The target is a DUF1579 domain-containing protein from Mesonia sp. K7.

Target sequence: MFSQSPCDTIEDYRRFDFWLGEWEVFSDGNKIAESSITLTKGNCGIIENYNPFNNAGGSSISYFDAADKKWKQEWVANGHVSHYVEPNHYTEGEMQLVAKHIDQKGNEFWLRMIYYYDKKQDSVRQLMERSTDNGVTWQKVFDGLYKRKTAN

Starting minibinder sequence: MEYYLLIAFKNEDGKPVGHSSVPFPDRESAEEFADFLAESVFGYGGAEFVVFDVDPEVAEEAGKAFVEALREAPDKEPEEIAELIREKLEERR

Structure prediction before any mutation:
Amino acid sequence: MFSQSPCDTIEDYRRFDFWLGEWEVFSDGNKIAESSITLTKGNCGIIENYNPFNNAGGSSISYFDAADKKWKQEWVANGHVSHYVEPNHYTEGEMQLVAKHIDQKGNEFWLRMIYYYDKKQDSVRQLMERSTDNGVTWQKVFDGLYKRKTAN
Amino acid sequence: MEYYLLIAFKNEDGKPVGHSSVPFPDRESAEEFADFLAESVFGYGGAEFVVFDVDPEVAEEAGKAFVEALREAPDKEPEEIAELIREKLEERR
């Protein structure tokens, strides 16, 4: 007999639920990967296991940090770690996560993931962008579409 | 003319099917970002990369040409792929 967790009742913890599920991932209308996205134990976050067909892929844990009221994601692949944090601005139907990186010359660049939920299609667009001017302008790196994997 | 990192995403058969074109001020910066993407985002087997010097107006078409060139000549060297891209861009113009 277990009480309902705060993560089940507070809306902030449920803002990324649209990404949960078993997905096929498309680029320019062609399938390039699959992804399995599930809740953590206790429902306080989500785990993605990303499976492109021609390499090991990567995994992430995404979670709402109540201390600063921002969603965060840790992406790990091939010995690398990326730390994404939601910017201060919230837009309904979107999740935005930004990671800051330093290149080998010591120059900073930012990567932004924007997840757009399409309620009519029940699909998620994942847009990855790069900025070299601290988020003033952004250049598209990847524009992927997550479509629900059918249970056949 | 600007430098572009052309990216070709692969399907489950290893066939290039999707693309992206990202502008850079120089070749070295584009190559460094390609290494970053290969290591930390897409994996070495998930995409192909080439740095290509093109007019921004045709950068999207160059990305498509890269995918087409890889499909036609999967075993060619980077220089040969670049030449094939130029040929395809000329055919469109």
């Amino acid at each position: 007999m277990f009480s309902q967790s705060p993560c089940d009742t507070i809306e902030d913890y449920r803002r990324f639920d649209f990404w949960l599920g078993e997905w096929e991932v498309f680029s320019d209308g062609n399938k390039i990967a699959e992804s399995s996205i599930t809740l953590t134990k206790g429902n306080c976050g989500i785990i993605e296991n990303y499976n492109p067909f021609n390499n090991a892929g990567g995994s992430s844990i995404s979670y709402f940090d109540a201390a600063d009221k921002k969603w965060k994601q840790e992406w790990v692949a091939n010995g690398h770690v990326s730390h994404y944090v939601e910017p201060n601005h919230y837009t309904e139907g979107e999740m935005q996560l930004v990671a800051k990186h330093i290149d080998q010359k010591g120059n900073e660049f930012w990567l932004r993931m924007i997840y757009y939920y399409d309620k009519k299609q029940d699909s998620v667009r994942q847009l990855m962008e790069r900025s070299t001017d601290n988020g003033v302008t952004w250049q598209k790196v990847f524009d992927g579409l997550y479509k629900r994997k059918t249970a056949n | 003319m600007e430098y572009y990192l052309l990216i070709a995403f692969k399907n489950e058969d290893g066939k290039p099917v999707g693309h992206s074109s990202v502008p850079f001020p120089d070749r070295e910066s584009a190559e460094e970002f390609a290494d970053f993407l290969a290591e930390s985002v897409f994996g070495y087997g998930g995409a192909e990369f080439v740095v290509f010097d093109v007019d921004p107006e045709v950068a999207e078409e160059a990305g498509k040409a890269f995918v087409e060139a890889l499909r036609e000549a999967p075993d060619k060297e980077p220089e040969e792929i670049a030449e094939l891209i130029r040929e395809k861009l000329e055919e469109r113009r």

Nothing here has been measured in the lab: the structures and all effects on binding are a model's predictions.

Q: What happens when the starting binder has alanine in place of Phe24 and glutamine in place of Asp26, both in a loop?

A: The variant is a better predicted binder and becomes the current lead. Phe24 rests against target Arg130, whereas Ala24 only grazes it, and the backbone of binder Pro23 gains a hydrogen bond to that arginine. Removing the ring may make room for this bond, though neither mutation is tested alone. Position 26 stays at the fringe of target Lys105.

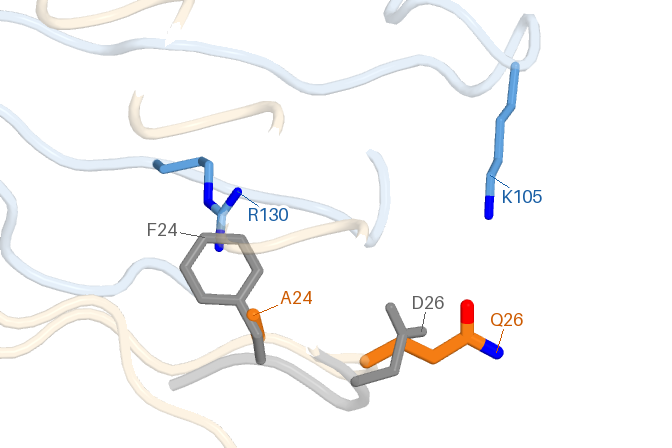
Alanine in place of Phe24 and glutamine in place of Asp26 near target Lys105 and Arg130, with old side chains gray, new ones orange and target residues blue. Here and below, any dashes link polar atoms that lie close in one sampled model; the description keeps to bonds found in a majority of the models.

Q: How does the current lead fare with lysine in place of Glu28 and tyrosine in place of Phe33, in its first helix?

A: It is expected to be a far weaker binder. Phe33 lies against target Phe109, Leu111, Arg130 and Val141, while tyrosine keeps only Arg130. Lys28 loses the glutamate's faint contact with target Lys105. A hydroxyl may suit the largely nonpolar patch badly, and the lysines may repel, but these effects cannot be separated.

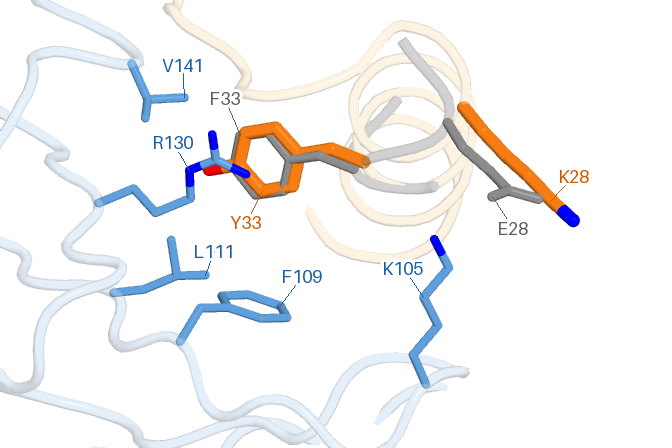
Tyrosine in place of Phe33 and lysine in place of Glu28, with target Lys105, Phe109, Leu111, Arg130 and Val141.

Q: What does serine in place of Gly18 do in the binder's second strand?

A: It gives a better predicted binder, which is carried forward. Glycine only brushes target Ser27 and Asp28, while serine sits against Ser27 and hydrogen-bonds to it. This small polar pairing apparently outweighs the loss of binder His19's hydrogen bonds to target Asp28.

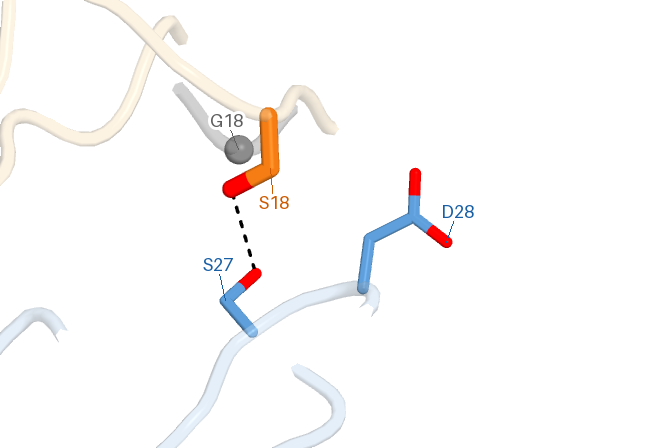
Serine in place of Gly18, beside target Ser27 and Asp28.

Q: What follows from aspartate in place of Glu32 in the first helix?

A: Predicted binding is about the same, so the current lead stands. The shorter side chain no longer rests on target Asp103, but its negative charge remains close by, so any repulsion probably persists.

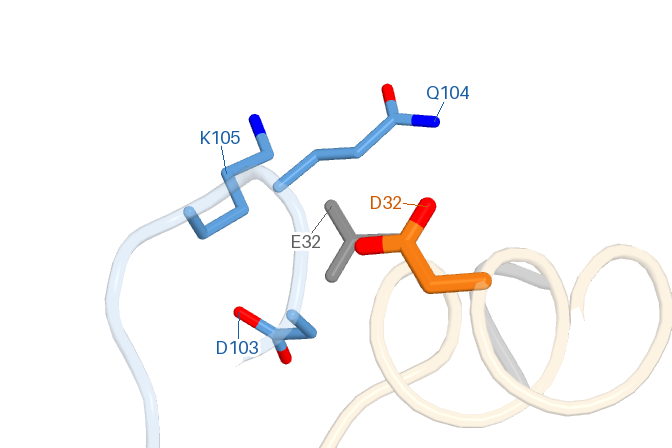
Aspartate in place of Glu32, near target Asp103, Gln104 and Lys105.

Q: What about asparagine in place of Gly45, in a binder loop?

A: Expected binding hardly changes, and glycine stays. Gly45 skims target Phe53, Asn54 and Asn55. Asparagine makes fuller contact with Asn54, but this seems to add little.

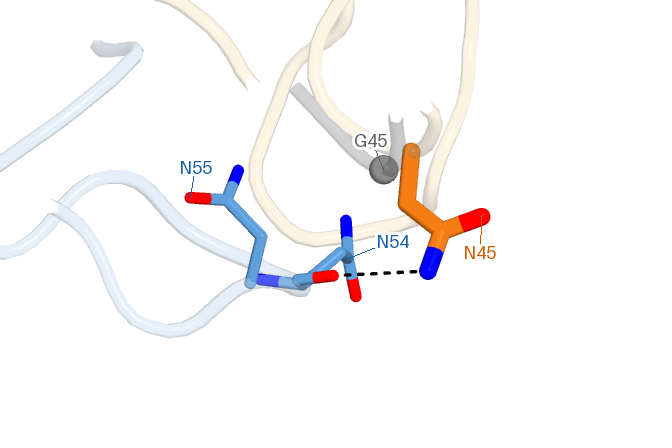
Asparagine in place of Gly45, beside target Asn54 and Asn55.

Q: How do two loop mutations, leucine in place of Glu12 and aspartate in place of Gln26, affect the current lead?

A: The variant is expected to be a stronger binder and takes over as the current lead. Glu12 touches target Phe53, whereas leucine settles against target Lys31, Ile32, Ala33, Glu34 and Pro52. A nonpolar side chain plausibly suits the hydrocarbon parts of these residues and avoids a negative charge near Glu34. Asp26 restores the starting residue and only grazes target Lys105, so leucine is the likelier contributor, although it is not isolated.

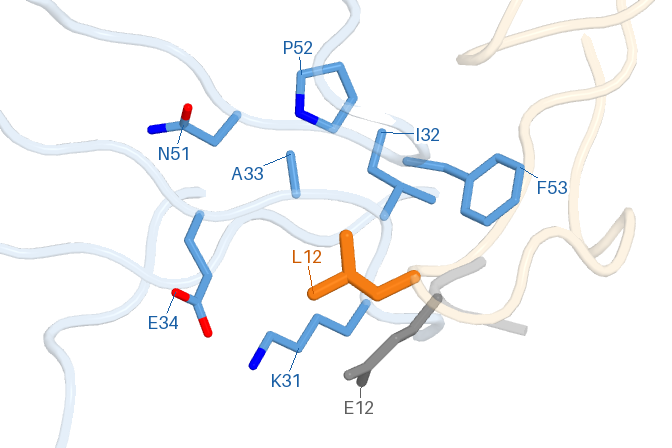
Leucine in place of Glu12, with target Lys31 to Glu34 and Asn51 to Phe53.

Q: What is the effect of glycine in place of Ser21 in the second strand, with leucine in place of Glu32 in the first helix?

A: This is a comparable predicted binder, and neither mutation is kept. Leu32 lies along target Asp103, Gln104 and Lys105. It removes the like charge near Asp103 but gives up a hydrogen bond to the Gln104 backbone, changes that may cancel. Position 21 has only marginal contact with target Lys140 either way.

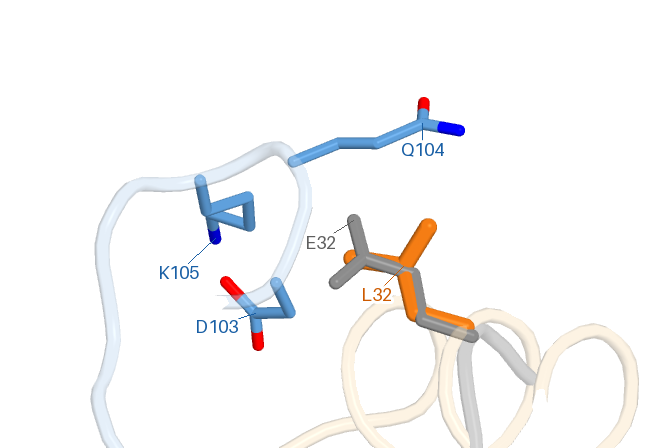
Leucine in place of Glu32, near target Asp103, Gln104 and Lys105.

Q: What happens with arginine in place of Leu12 in the loop and serine in place of Leu37 in the first helix?

A: A poorer predicted binder results, and both leucines stay. Arg12 forms a salt bridge with target Glu34 and touches Phe53, but it loses leucine's broad contact and brings positive charge near target Lys31. Ser37 gives up the contact with target Val141. Lost nonpolar contact at either site could explain the decline.

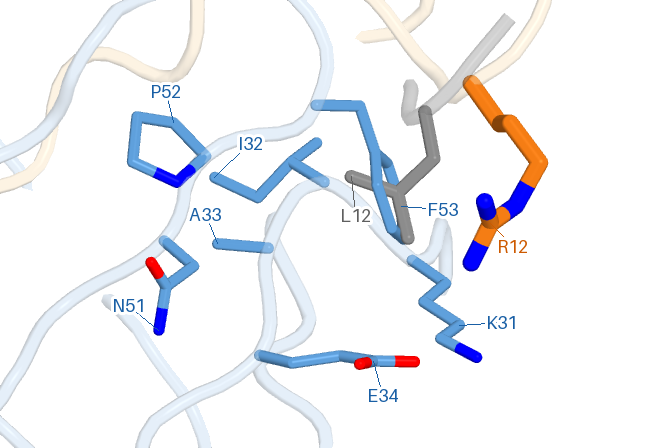
Arginine in place of Leu12, with target Lys31 to Glu34 and Asn51 to Phe53.

Q: How does the binder respond to tryptophan in place of Leu12 in the loop and phenylalanine in place of Ser20 in the second strand?

A: It is expected to be a weaker binder than the current lead. Trp12 gains target Asn51, Phe53 and a backbone hydrogen bond with Lys31, but leaves Ile32. Phe20 spreads along target Lys140 to Asp143 while losing serine's hydrogen bond to the Val141 backbone. Binder Glu28 also loses its salt bridge with target Lys105. The added surface may not repay these losses.

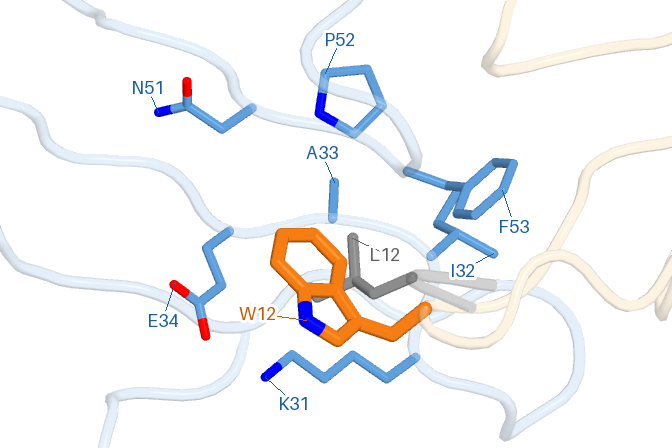
Tryptophan in place of Leu12, with target Lys31 to Glu34 and Asn51 to Phe53.

Q: What comes of isoleucine in place of Val17 in the second strand and lysine in place of Glu39 in the first helix?

A: The pair makes a poorer predicted binder and is dropped. Ile17 still touches target Asn30 and adds Ile32, but the backbone hydrogen bond to Asn30 disappears. Lys39 remains against target His80 without glutamate's hydrogen bond to it. Either missing bond could be responsible.

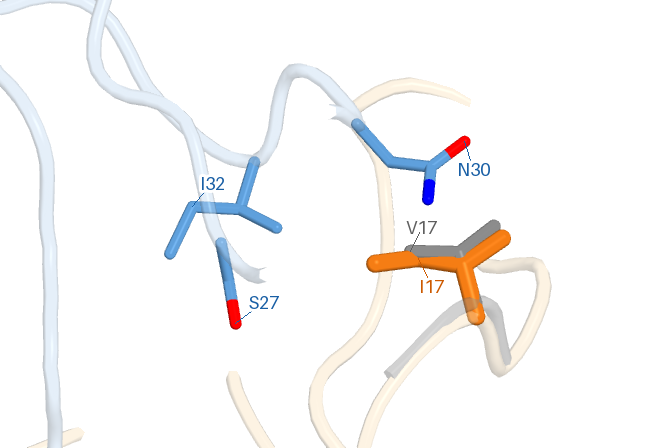
Isoleucine in place of Val17, near target Ser27, Asn30 and Ile32.

Q: What about lysine in place of Ser18 in the second strand, with leucine in place of Phe42 in the first helix?

A: This variant is a much poorer predicted binder and is not kept. Lys18 trades the hydrogen bond to target Ser27 for a salt bridge with Asp28. Leu42 retains target Phe142 but loses Val141. The binder also shifts on the target: its Phe9 leaves target Phe142, and its Leu12 leaves target Lys31 and Ile32. That wider rearrangement may explain the size of the decline, though which mutation triggers it is unclear.

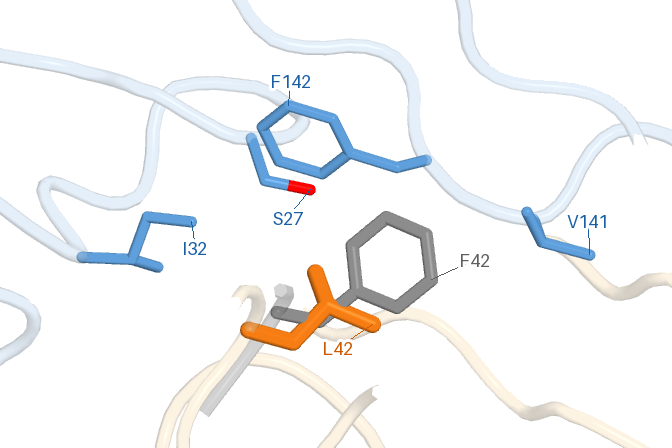
Leucine in place of Phe42, with the old binder laid onto the new pose, near target Ser27, Ile32, Val141 and Phe142.

Q: What does isoleucine in place of Val41 do in the first helix?

A: It leaves predicted binding essentially unchanged, and valine stays. Both branched, nonpolar residues meet target Met128, which binder Phe42 now reaches too. The site seems to accept the extra carbon without benefiting from it.

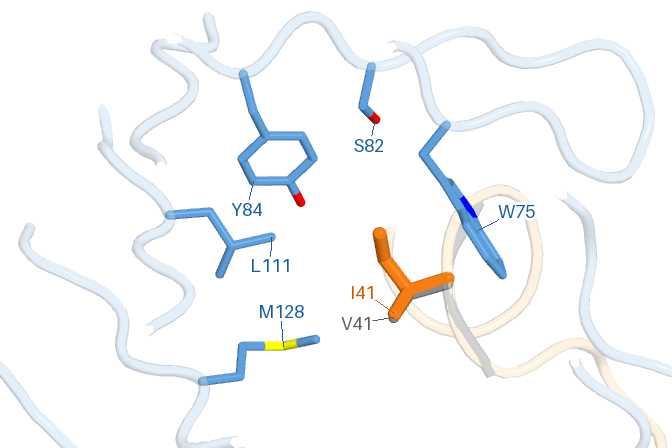
Isoleucine in place of Val41, among target Trp75, Ser82, Tyr84, Leu111 and Met128.

Q: How does the current lead fare with threonine in place of Phe33 and methionine in place of Phe36, both in the first helix?

A: A weaker binder is expected, so both phenylalanines remain. Thr33 hydrogen-bonds to target Arg130 but loses Phe109, Leu111 and Val141. Met36 preserves the contacts with target His101, Phe109 and Leu111. This points toward the lost ring at position 33, without clearing methionine.

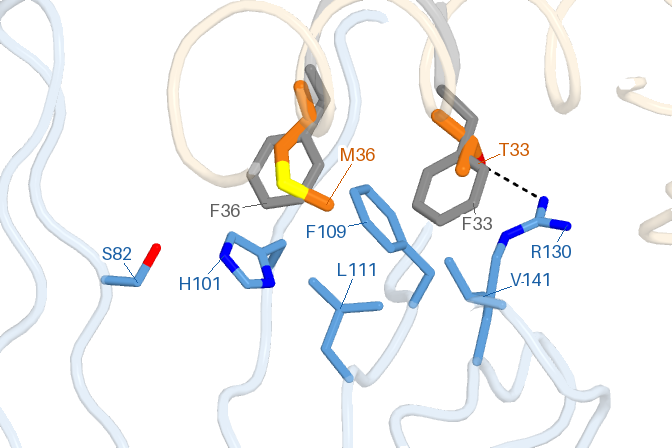
Threonine in place of Phe33 and methionine in place of Phe36, with target His101, Phe109, Leu111, Arg130 and Val141.

Q: What follows from tryptophan in place of Phe9 in the first strand and threonine in place of Glu32 in the first helix?

A: The variant is expected to bind about as well as the current lead, which stands. Either ring at position 9 meets target Phe142. Thr32 replaces the like charge near target Asp103 with a hydrogen bond but lets go of Gln104, and binder Ser20 and Phe42 no longer rest against target Val141. Gains and losses may balance.

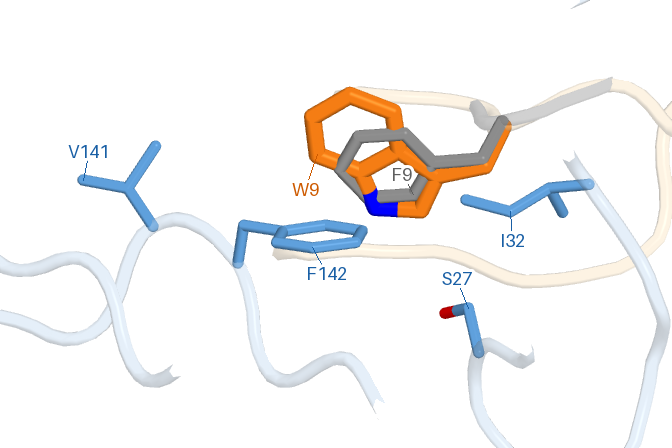
Tryptophan in place of Phe9, near target Ser27, Ile32, Val141 and Phe142.

Q: What is the effect of alanine in place of Gly45 in its loop?

A: Predicted binding stays level, and the mutation is not adopted. Like glycine, alanine only skims target Phe53, Asn54 and Ala56. Binder Glu39 regains a backbone hydrogen bond to target Asn78, with no evident benefit.

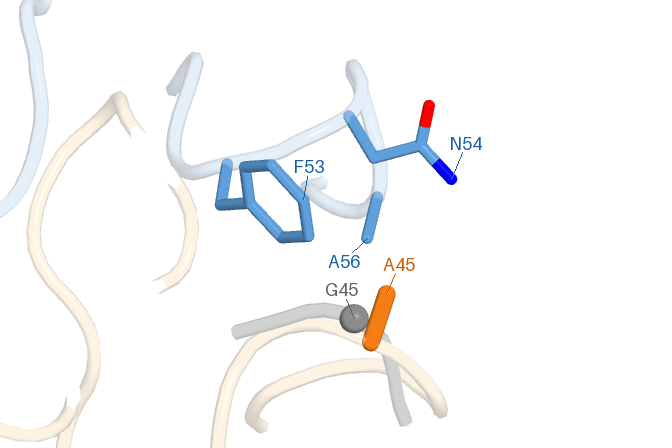
Alanine in place of Gly45, beside target Phe53, Asn54 and Ala56.

Q: What happens with threonine in place of Ser18 in the second strand and aspartate in place of Phe33 in the first helix?

A: The result is a poorer predicted binder. Thr18 still touches target Ser27 but hydrogen-bonds to Asp28 instead, and binder Val17 loses its backbone bond to target Asn30. Asp33 forms a salt bridge with target Arg130 while abandoning Phe109, Leu111 and Val141. The charge pair probably cannot replace that nonpolar contact, though either mutation may contribute.

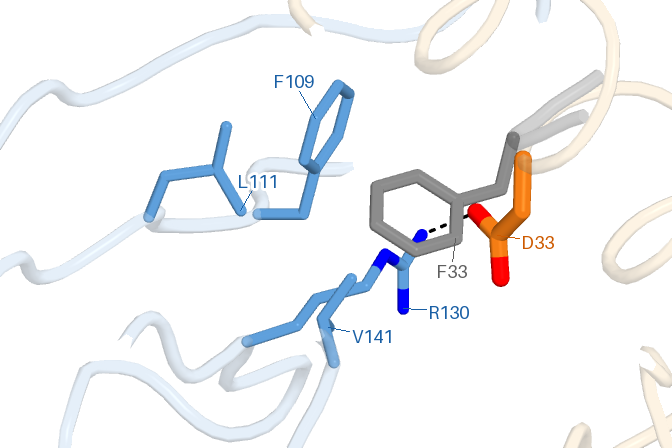
Aspartate in place of Phe33, with target Phe109, Leu111, Arg130 and Val141.

The best design overall has leucine in place of Glu12, serine in place of Gly18 and alanine in place of Phe24, with Asp26 restored. It is a far better predicted binder than the starting design, and its interface is modelled with confidence.

Final sequence: MEYYLLIAFKNLDGKPVSHSSVPAPDRESAEEFADFLAESVFGYGGAEFVVFDVDPEVAEEAGKAFVEALREAPDKEPEEIAELIREKLEERR

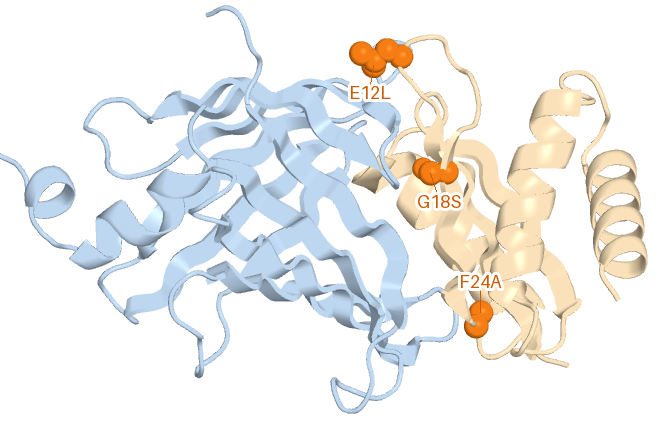
The final complex, with the target pale blue, the binder pale orange and side chains that differ from the start as orange spheres.

Against this target, the predictions favor a nonpolar face on the binder's first helix. Phe33 and Phe36 cover the patch around target Phe109 and Leu111, Leu37 and Phe42 meet target Val141, and valine or isoleucine at 41 meets target Met128. An aromatic residue at binder position 9 joins Phe42 against target Phe142. In the loops, the favored combination has leucine at 12, against target Lys31 to Glu34 and Pro52, and a small residue at 24, beside target Arg130.

Around this core, the predictions favor well-placed hydrogen bonds. The clearest case is binder Ser18 with target Ser27, the only gain isolated by a single mutation. Paired variants also support keeping binder Val17, Ser20 and Glu39, bonded to target Asn30, Val141 and His80 respectively. Binder positions 21, 32 and 45 tolerate the mutations tried.

The predictions argue against polar replacements for Phe33, arginine or tryptophan at 12, larger residues at 18 or 20, smaller ones at 37 or 42, and lysine at 28 or 39, although all of these warnings come from paired mutations. A new salt bridge or a wider contact is no assurance of stronger predicted binding when it comes at the cost of existing nonpolar contacts or hydrogen bonds.